Shaping a nanobody against a 2Fe-2S ferredoxin

The target is a 2Fe-2S ferredoxin from the Aphanothecaceae, a small iron-sulfur protein that carries electrons. The site spans short helices and loops, mixing acidic and hydrophobic side chains.

Target sequence: MSRTPKIDETFSVTLINEKRDLDKTILVSEREIILDIAEQEQLKLPYSCRAGACIDCLGKVVKGQVDQSEKALEFLKPDELKAGYVLLCACSPRSDCVIETHQAEELFGED

Starting nanobody: QVKLQESGGGLVQPGESLTLSCAVSVRMKRVIRAGWYRQAPGKQREMVASIAYHDRIEYLDSVKGRFTVSRDNTKNTVKLQMNSLKPEDTAIYYCNALIYLDGRSDDYWGQGTQVTVSS

The two are predicted to dock like this:
Amino acid sequence: MSRTPKIDETFSVTLINEKRDLDKTILVSEREIILDIAEQEQLKLPYSCRAGACIDCLGKVVKGQVDQSEKALEFLKPDELKAGYVLLCACSPRSDCVIETHQAEELFGED
Amino acid sequence: QVKLQESGGGLVQPGESLTLSCAVSVRMKRVIRAGWYRQAPGKQREMVASIAYHDRIEYLDSVKGRFTVSRDNTKNTVKLQMNSLKPEDTAIYYCNALIYLDGRSDDYWGQGTQVTVSS
């Protein structure tokens, strides 16, 4: 009896932020959480809860597709979801992606 | 420093109404969600009502239709209108807010206000 192993698809996730001089590409599988892998790669991205219930890990997808947890989809506004906002602590890639990090300041910071 | 200050608690008879108010010491733009929790002696604190920055509202099932949460961004307040009060609503009511400040979000709590509905 032979077995055919299932291999998760792995994507390039490029994390950028011009103000923080961040331009780093990490490899993340379709089943892994982007923030988790970023931390394994020693990137110091913001987070508080890791459960899709806070905003600190907010990113914005510039290119590509991600899958977000149901709680993350309920947390963000429809217009924010359409604009590409994602919670990095609760999403996994579905294609090669380019994502802007540290986006919470745009929604909740000073202006 | 962030401060949440509740007001409006008191002693009422069943069927009466109270309005709780929570003054928030930062601009409401920074408030990701705010709401009200309550705790009766010997019980766990439970969420009563919450309102998110996009105005999504959640209620405890037992208060739906009787309680209304709202916020006033110009007055920096969160309110809980409590109608048709019952003895089982007796508790200390706490204001809670998830606030983004200094590059992170944290939960903040008021000191609580007592609501007592006589039996």

All structures and mutation effects here are inferred by computation, and none is measured. Residues are numbered sequentially along each chain, not by an antibody scheme. Each mutant is made from the best design so far, the incumbent, and compared with it.

The first mutant changes isoleucine 32 to valine in CDR1 and tyrosine 100 to phenylalanine in CDR3. Ile32 touches the target's Ile55 and Phe108, while Tyr100 lies against its Ala104, Glu105 and Phe108 and hydrogen-bonds to Glu105. Which is predicted to bind more tightly, mutant or incumbent? Neither; they look equivalent. Val32 meets the target's Phe75 and Phe108, and Phe100 keeps the packing without the hydrogen bond, suggesting that the ring matters more than its hydroxyl.

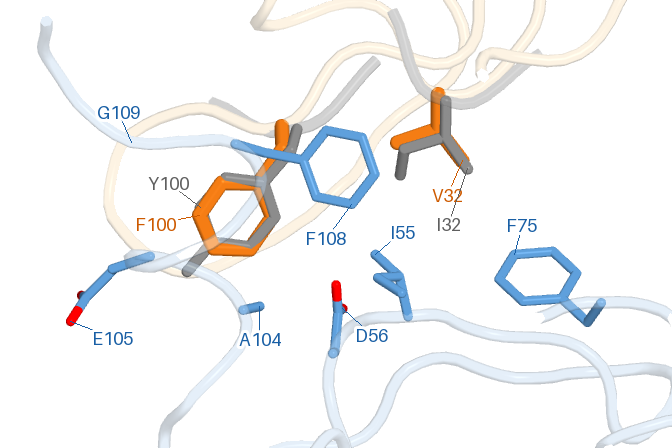
Isoleucine 32 to valine and tyrosine 100 to phenylalanine near the target's Ile55 and Phe108, with old side chains gray, new ones orange and target residues blue. The close-ups each come from a single predicted structure, whose polar contacts are dashed; a bond that most other predictions lack is treated as absent in the text.

Lysine 29 in CDR1 forms a salt bridge with the target's Asp111. Which way does changing it to arginine shift affinity? Predicted affinity stays about level. Arg29 instead touches the target's Gly109 and hydrogen-bonds to its backbone, while the binder's Arg56 gains a salt bridge to the target's Glu74. These exchanges may cancel.

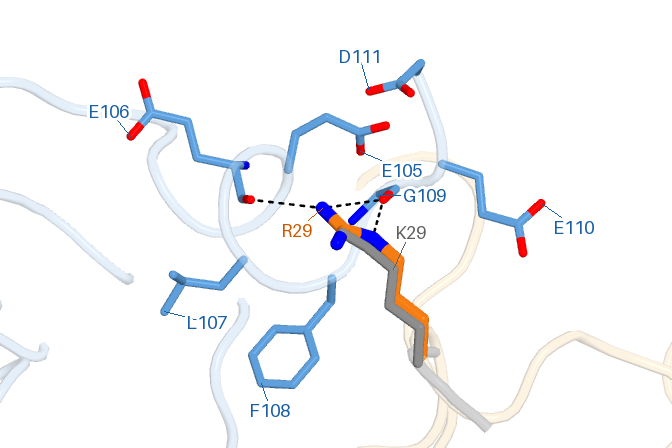
Lysine 29 to arginine beside the target's Gly109 and Asp111.

Serine 105 in CDR3 hydrogen-bonds to the target's Asp56 through both backbone and side chain. How does changing it to tyrosine, along with tyrosine 100 to serine beside the target's Glu105 and Phe108, alter the interaction? The modelled interaction is diminished, and no reliable pose emerges. Losing a packing ring or crowding a small polar site could each be responsible.

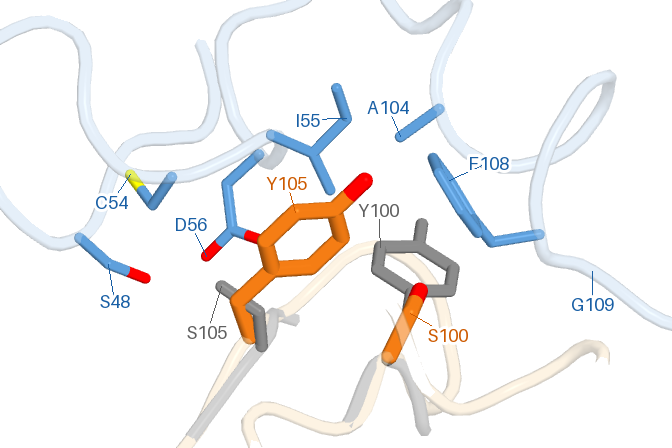
Tyrosine 100 to serine and serine 105 to tyrosine, overlaid on the incumbent's pose near the target's Asp56 and Phe108.

Arginine 30 in CDR1 pairs with the target's Glu110. Tyrosine 53 in CDR2 rests on the target's Phe75, Lys77 and Phe108 and hydrogen-bonds to Glu80. Is a mutant with arginine 30 to tyrosine and tyrosine 53 to phenylalanine the better binder? No, it is predicted worse, and its placement is uncertain. Both mutations remove a partner for an acidic group, and either could account for the decline.

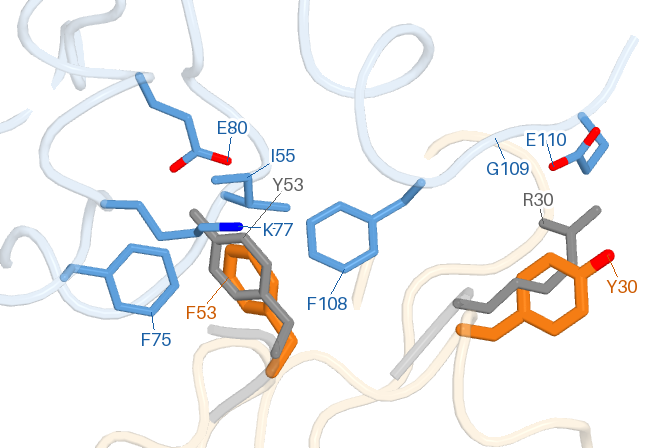
Arginine 30 to tyrosine and tyrosine 53 to phenylalanine near the target's Glu110 and Glu80.

Arginine 56 in CDR2 has no steady contact with the target. With arginine 56 to tyrosine, which design binds more tightly? The mutant does, by prediction, and it becomes the incumbent. Tyr56 only grazes the target's Glu74, while the binder's Lys29 gains a hydrogen bond to the backbone of the target's Leu107. So little direct contact leaves the gain largely unexplained.

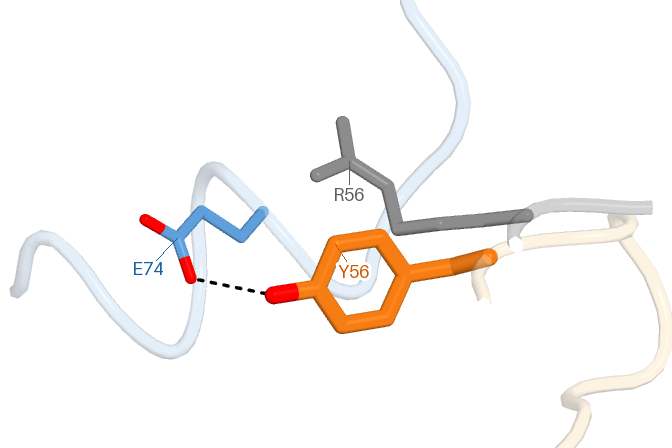
Arginine 56 to tyrosine beside the target's Glu74.

In this incumbent's CDR1, Arg30 brushes the target's Phe108, Gly109 and Glu110, and Arg33 brushes its Ala53. Which way do arginine 30 to serine and arginine 33 to leucine move affinity? Downward, in the prediction. Ser30 skims the target's Phe108, Leu33 meets its Arg50, and the binder's Asp107 forms a salt bridge with that arginine. Lys29 switches its backbone partner from the target's Leu107 to Gly109. Shedding two positive charges may be costly against an acidic target.

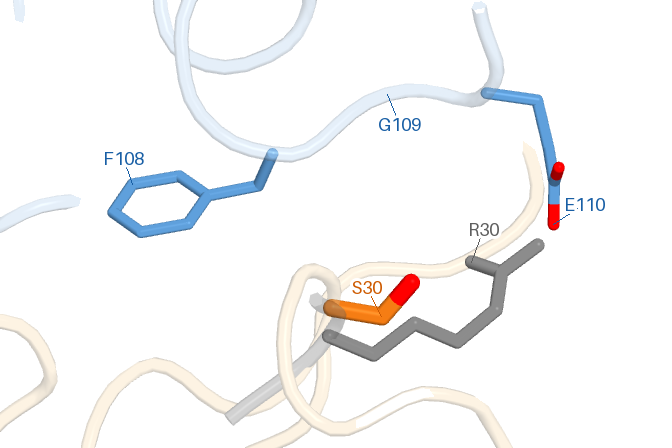
Arginine 30 to serine near the target's Phe108, Gly109 and Glu110.

Ile32 now sits among the target's Ile55, Phe75 and Phe108, and Tyr56 lightly touches its Glu74. What do isoleucine 32 to leucine and tyrosine 56 to threonine do to the interaction? It is predicted to weaken sharply, with no dependable pose. Leucine branches farther from the backbone than isoleucine and may fit poorly, but the ring at binder position 56 is lost too.

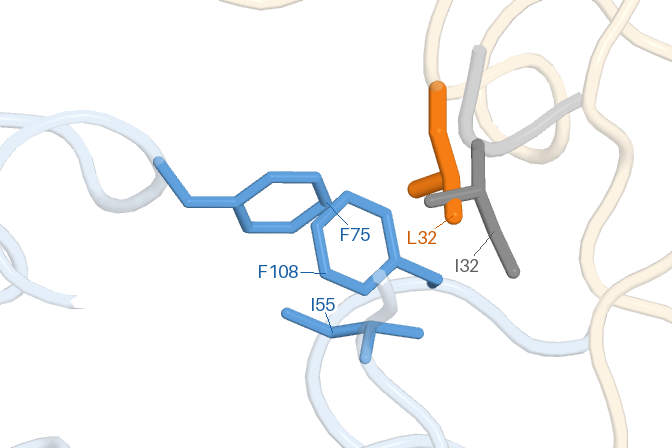
Isoleucine 32 to leucine among the target's Ile55, Phe75 and Phe108.

Ser105 hydrogen-bonds to the target's Ser48 and Asp56. Does serine 105 to threonine make a better binder? No, the mutant is predicted worse and cannot be placed with confidence. Threonine keeps the hydroxyl and adds only a methyl group, so this polar site probably has little room to spare.

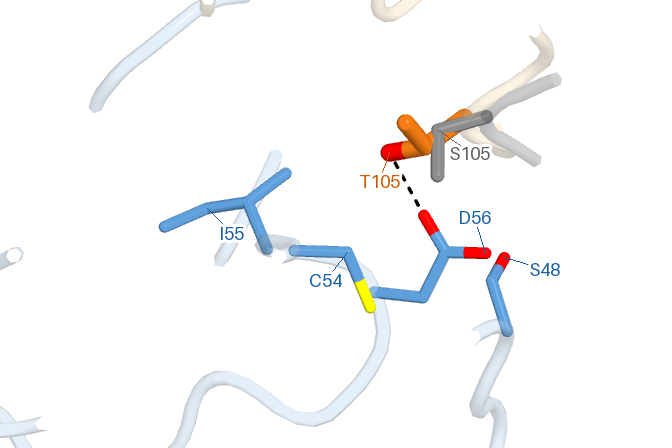
Serine 105 to threonine beside the target's Ser48 and Asp56.

The next mutant combines tyrosine 56 to arginine, at the edge of the target's Glu74, with tyrosine 100 to glycine, where the ring covers the target's Ala104, Glu105, Phe108 and Gly109. Which binds more tightly, mutant or incumbent? The incumbent, by a wide predicted margin, and the mutant finds no convincing pose. Restoring Arg56 undoes an earlier gain, and glycine probably adds to the loss by leaving a broad surface uncovered.

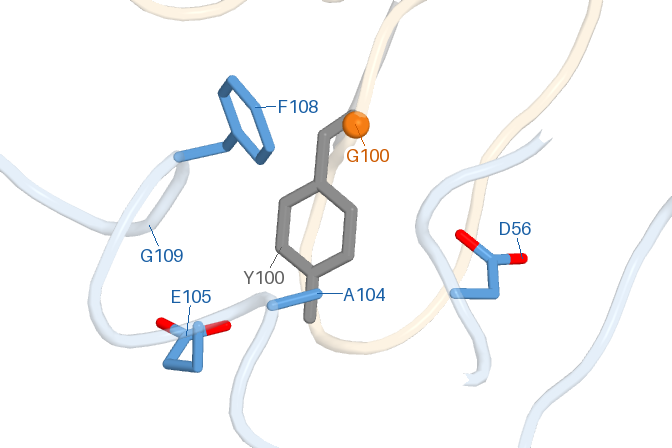
Tyrosine 100 to glycine, overlaid on the incumbent's pose near the target's Ala104, Glu105 and Phe108.

Arg33 has only a glancing contact with the target's Ala53, while Tyr53 packs against its Phe75, Glu80 and Phe108 and hydrogen-bonds to Glu80. Where does affinity go with arginine 33 to tyrosine and tyrosine 53 to tryptophan? It is expected to stay much the same. Tyr33 reaches the target's Phe75, and Trp53 contacts its Glu80, Leu107 and Phe108. New packing may offset the lost hydrogen bond.

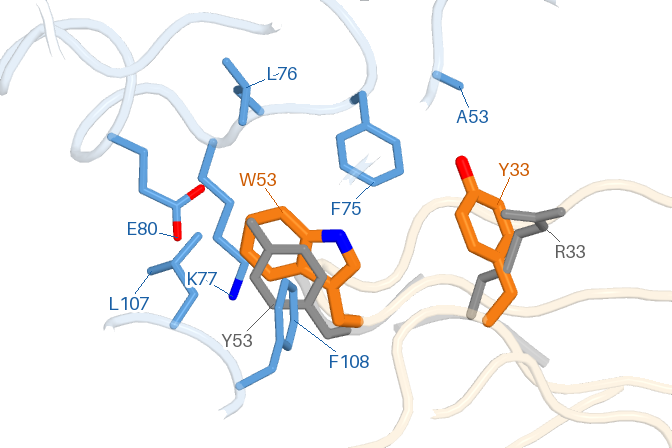
Arginine 33 to tyrosine and tyrosine 53 to tryptophan near the target's Phe75, Glu80 and Phe108.

Alanine 52 in CDR2 makes no lasting contact with the target. How does alanine 52 to leucine alter the interaction? The modelled strength is essentially unaltered, so the incumbent stays. Leu52 reaches the target's Phe75 as the binder's Tyr53 lets go of it, which looks like an even trade. Lys29 gains a hydrogen bond to the backbone of the target's Gly109, and Arg30 a salt bridge to its Glu110, without evident benefit.

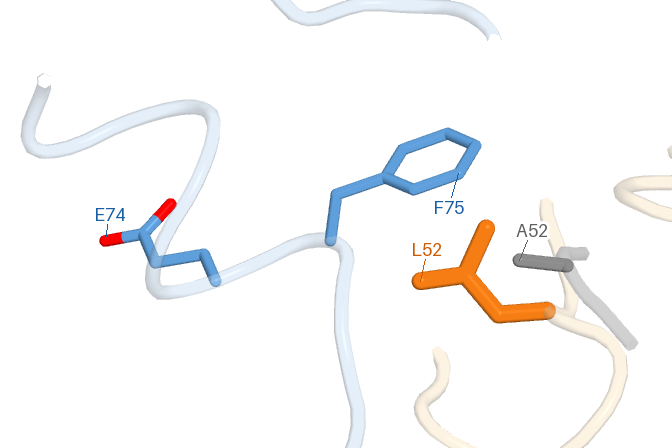
Alanine 52 to leucine beside the target's Glu74 and Phe75.

In CDR3, Tyr100 hydrogen-bonds to the target's Glu105 and lies against Phe108, while Arg104 just reaches the target's Asp56. Do tyrosine 100 to tryptophan and arginine 104 to glycine give a better binder? No, the prediction is worse. Trp100 packs against the target's Asp56, Ala104, Glu105 and Phe108 without the hydrogen bond, Gly104 has no steady partner, and Lys29 loses its bond to the target's Leu107. The larger ring, the missing charge or a floppier loop could be at fault.

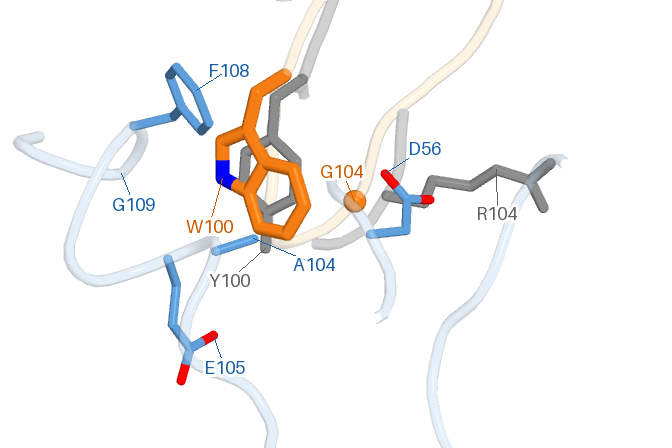
Tyrosine 100 to tryptophan and arginine 104 to glycine near the target's Asp56, Glu105 and Phe108.

Histidine 54 in CDR2 lies along the target's Phe75, Leu76 and Lys77 and hydrogen-bonds to the Phe75 backbone. With histidine 54 to aspartate, plus isoleucine 32 to tryptophan amid the target's Ile55, Phe75 and Phe108, which design binds more tightly? The incumbent is predicted to. The pose shifts, with Trp32 reaching the target's Leu58, Glu80 and Leu107, and the binder's Tyr53 losing its hydrogen bond to Glu80. Asp54 lands near the target's Asp79, and Arg33 near its Lys77. Bulk and like-charge repulsion plausibly outweigh the new contacts.

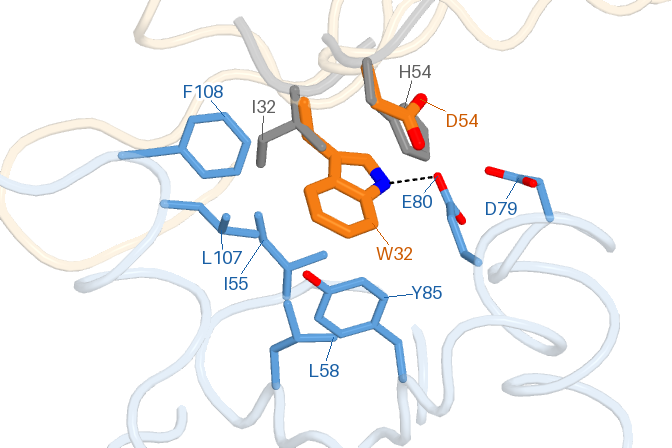
Isoleucine 32 to tryptophan and histidine 54 to aspartate near the target's Asp79, Glu80 and Phe108, with the old binder overlaid on the new pose.

Which way does affinity move with alanine 52 to leucine, at a position without steady contact, together with histidine 54 to tyrosine, along the target's Phe75 to Lys77? Predicted affinity rises, and this mutant becomes the incumbent. Leu52 again takes over the target's Phe75 from Tyr53. Tyr54 lies on the target's Leu76, Lys77 and Pro78 and hydrogen-bonds to the Glu74 backbone, while Tyr53 gains a bond to the Lys77 backbone. Since Leu52 alone is neutral, Tyr54 probably supplies the gain, though it may need the leucine beside it.

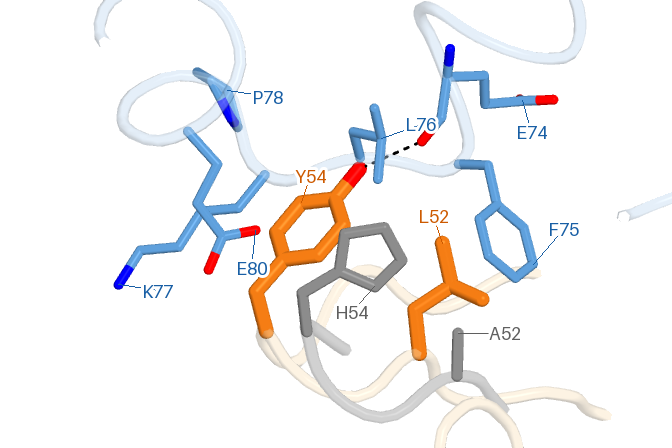
Alanine 52 to leucine and histidine 54 to tyrosine along the target's Glu74 to Pro78.

Tyr56 now packs against and hydrogen-bonds to the target's Glu74, whose backbone Tyr54 also holds. How do tyrosine 54 to valine and tyrosine 56 to asparagine affect the interaction? It is diminished in the model. Val54 touches the target's Glu74 through Lys77 but makes no hydrogen bond, Asn56 has no steady contact, and Leu52 slips from the target's Phe75 to Glu74. The smaller side chains seem unable to combine reach with hydrogen bonding.

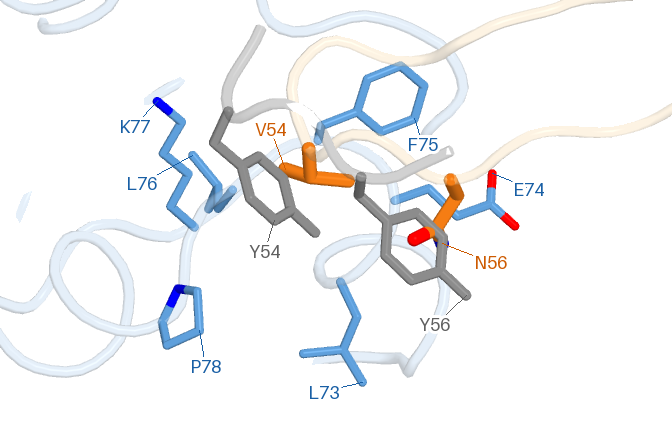
Tyrosine 54 to valine and tyrosine 56 to asparagine near the target's Glu74, Leu76 and Lys77.

Arg30 again forms a salt bridge with the target's Glu110, and Tyr100 touches its Ile55, Ala104, Glu105 and Phe108. Is the binder better with arginine 30 to tyrosine and tyrosine 100 to aspartate? No, it is predicted far worse, with no trustworthy pose. Aspartate would put a negative charge near the target's Glu105 in place of a packing ring, although Tyr30 may share the blame.

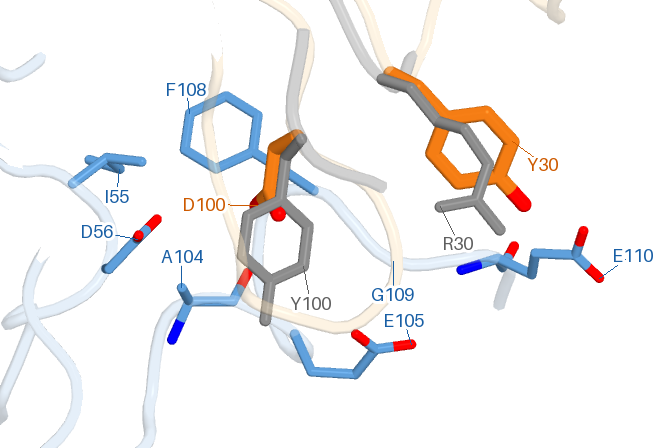
Arginine 30 to tyrosine and tyrosine 100 to aspartate, overlaid on the incumbent's pose near the target's Glu105, Phe108 and Glu110.

Another mutant has arginine 30 to serine, at the salt bridge to the target's Glu110, and isoleucine 32 to threonine, among its Ile55, Phe75 and Phe108. Which binds more tightly, mutant or incumbent? The prediction favors the mutant, which takes over. Ser30 hydrogen-bonds to the backbone of the target's Phe108, and Thr32 keeps isoleucine's neighbors. The binder's Arg27 gains a salt bridge to the target's Asp111, and Tyr100 adds contact with its Asp56 and Gly109. Smaller side chains may let CDR1 settle closer, but neither mutation is tested alone, and Ser30 earlier appears in a losing pair.

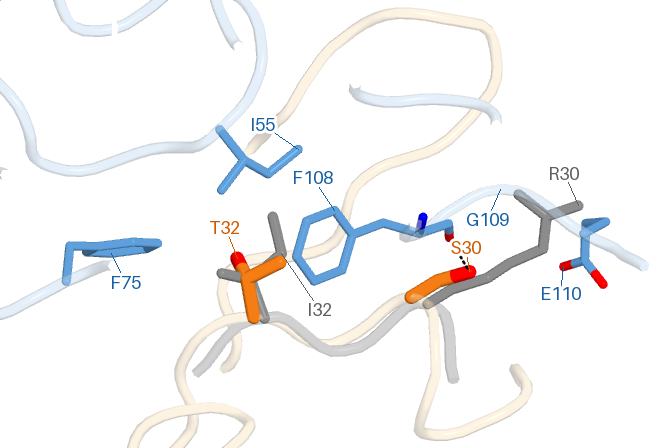
Arginine 30 to serine and isoleucine 32 to threonine near the target's Ile55, Phe75 and Phe108.

This mutant is the best design overall. It carries Ser30, Thr32, Leu52, Tyr54 and Tyr56, has a confidently modelled interface, and is predicted to bind far better than the start.

Final nanobody: QVKLQESGGGLVQPGESLTLSCAVSVRMKSVTRAGWYRQAPGKQREMVASILYYDYIEYLDSVKGRFTVSRDNTKNTVKLQMNSLKPEDTAIYYCNALIYLDGRSDDYWGQGTQVTVSS

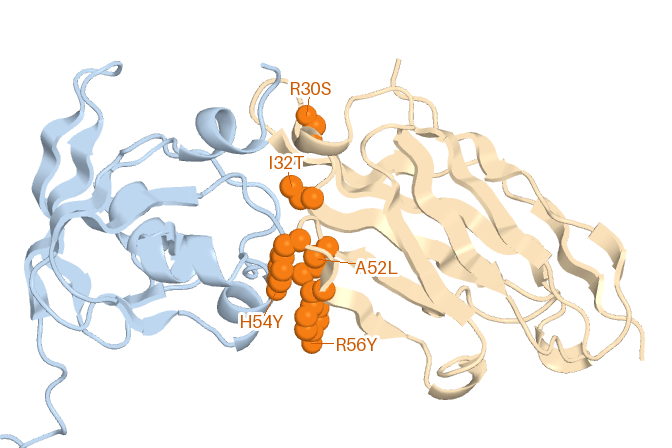
The final complex, with the target pale blue, the binder pale orange and side chains that differ from the start as orange spheres.

The predictions favor a binder that covers the target's Ile55, Phe75 and Phe108 and meets the surrounding acids and backbone with polar groups. Binder position 32 does best with a compact side chain branched near the backbone, such as threonine, isoleucine or valine. Position 100 favors a tyrosine or phenylalanine ring against the target's Phe108, and position 105 a small serine at the target's Asp56. In CDR2, tyrosines at 53, 54 and 56 pack and hydrogen-bond along the target's Glu74 to Glu80, with Leu52 on its Phe75. In CDR1, basic residues at 27 and 29 meet the target's Asp111, and serine suits position 30 when paired with Thr32.

The predictions disfavor even a little extra bulk at binder position 105. With less certainty, since these mutations come in pairs, they also argue against leucine or tryptophan at 32, tyrosine at 30, giving up the rings at 54, 56 or 100, and placing aspartate near the target's own acids.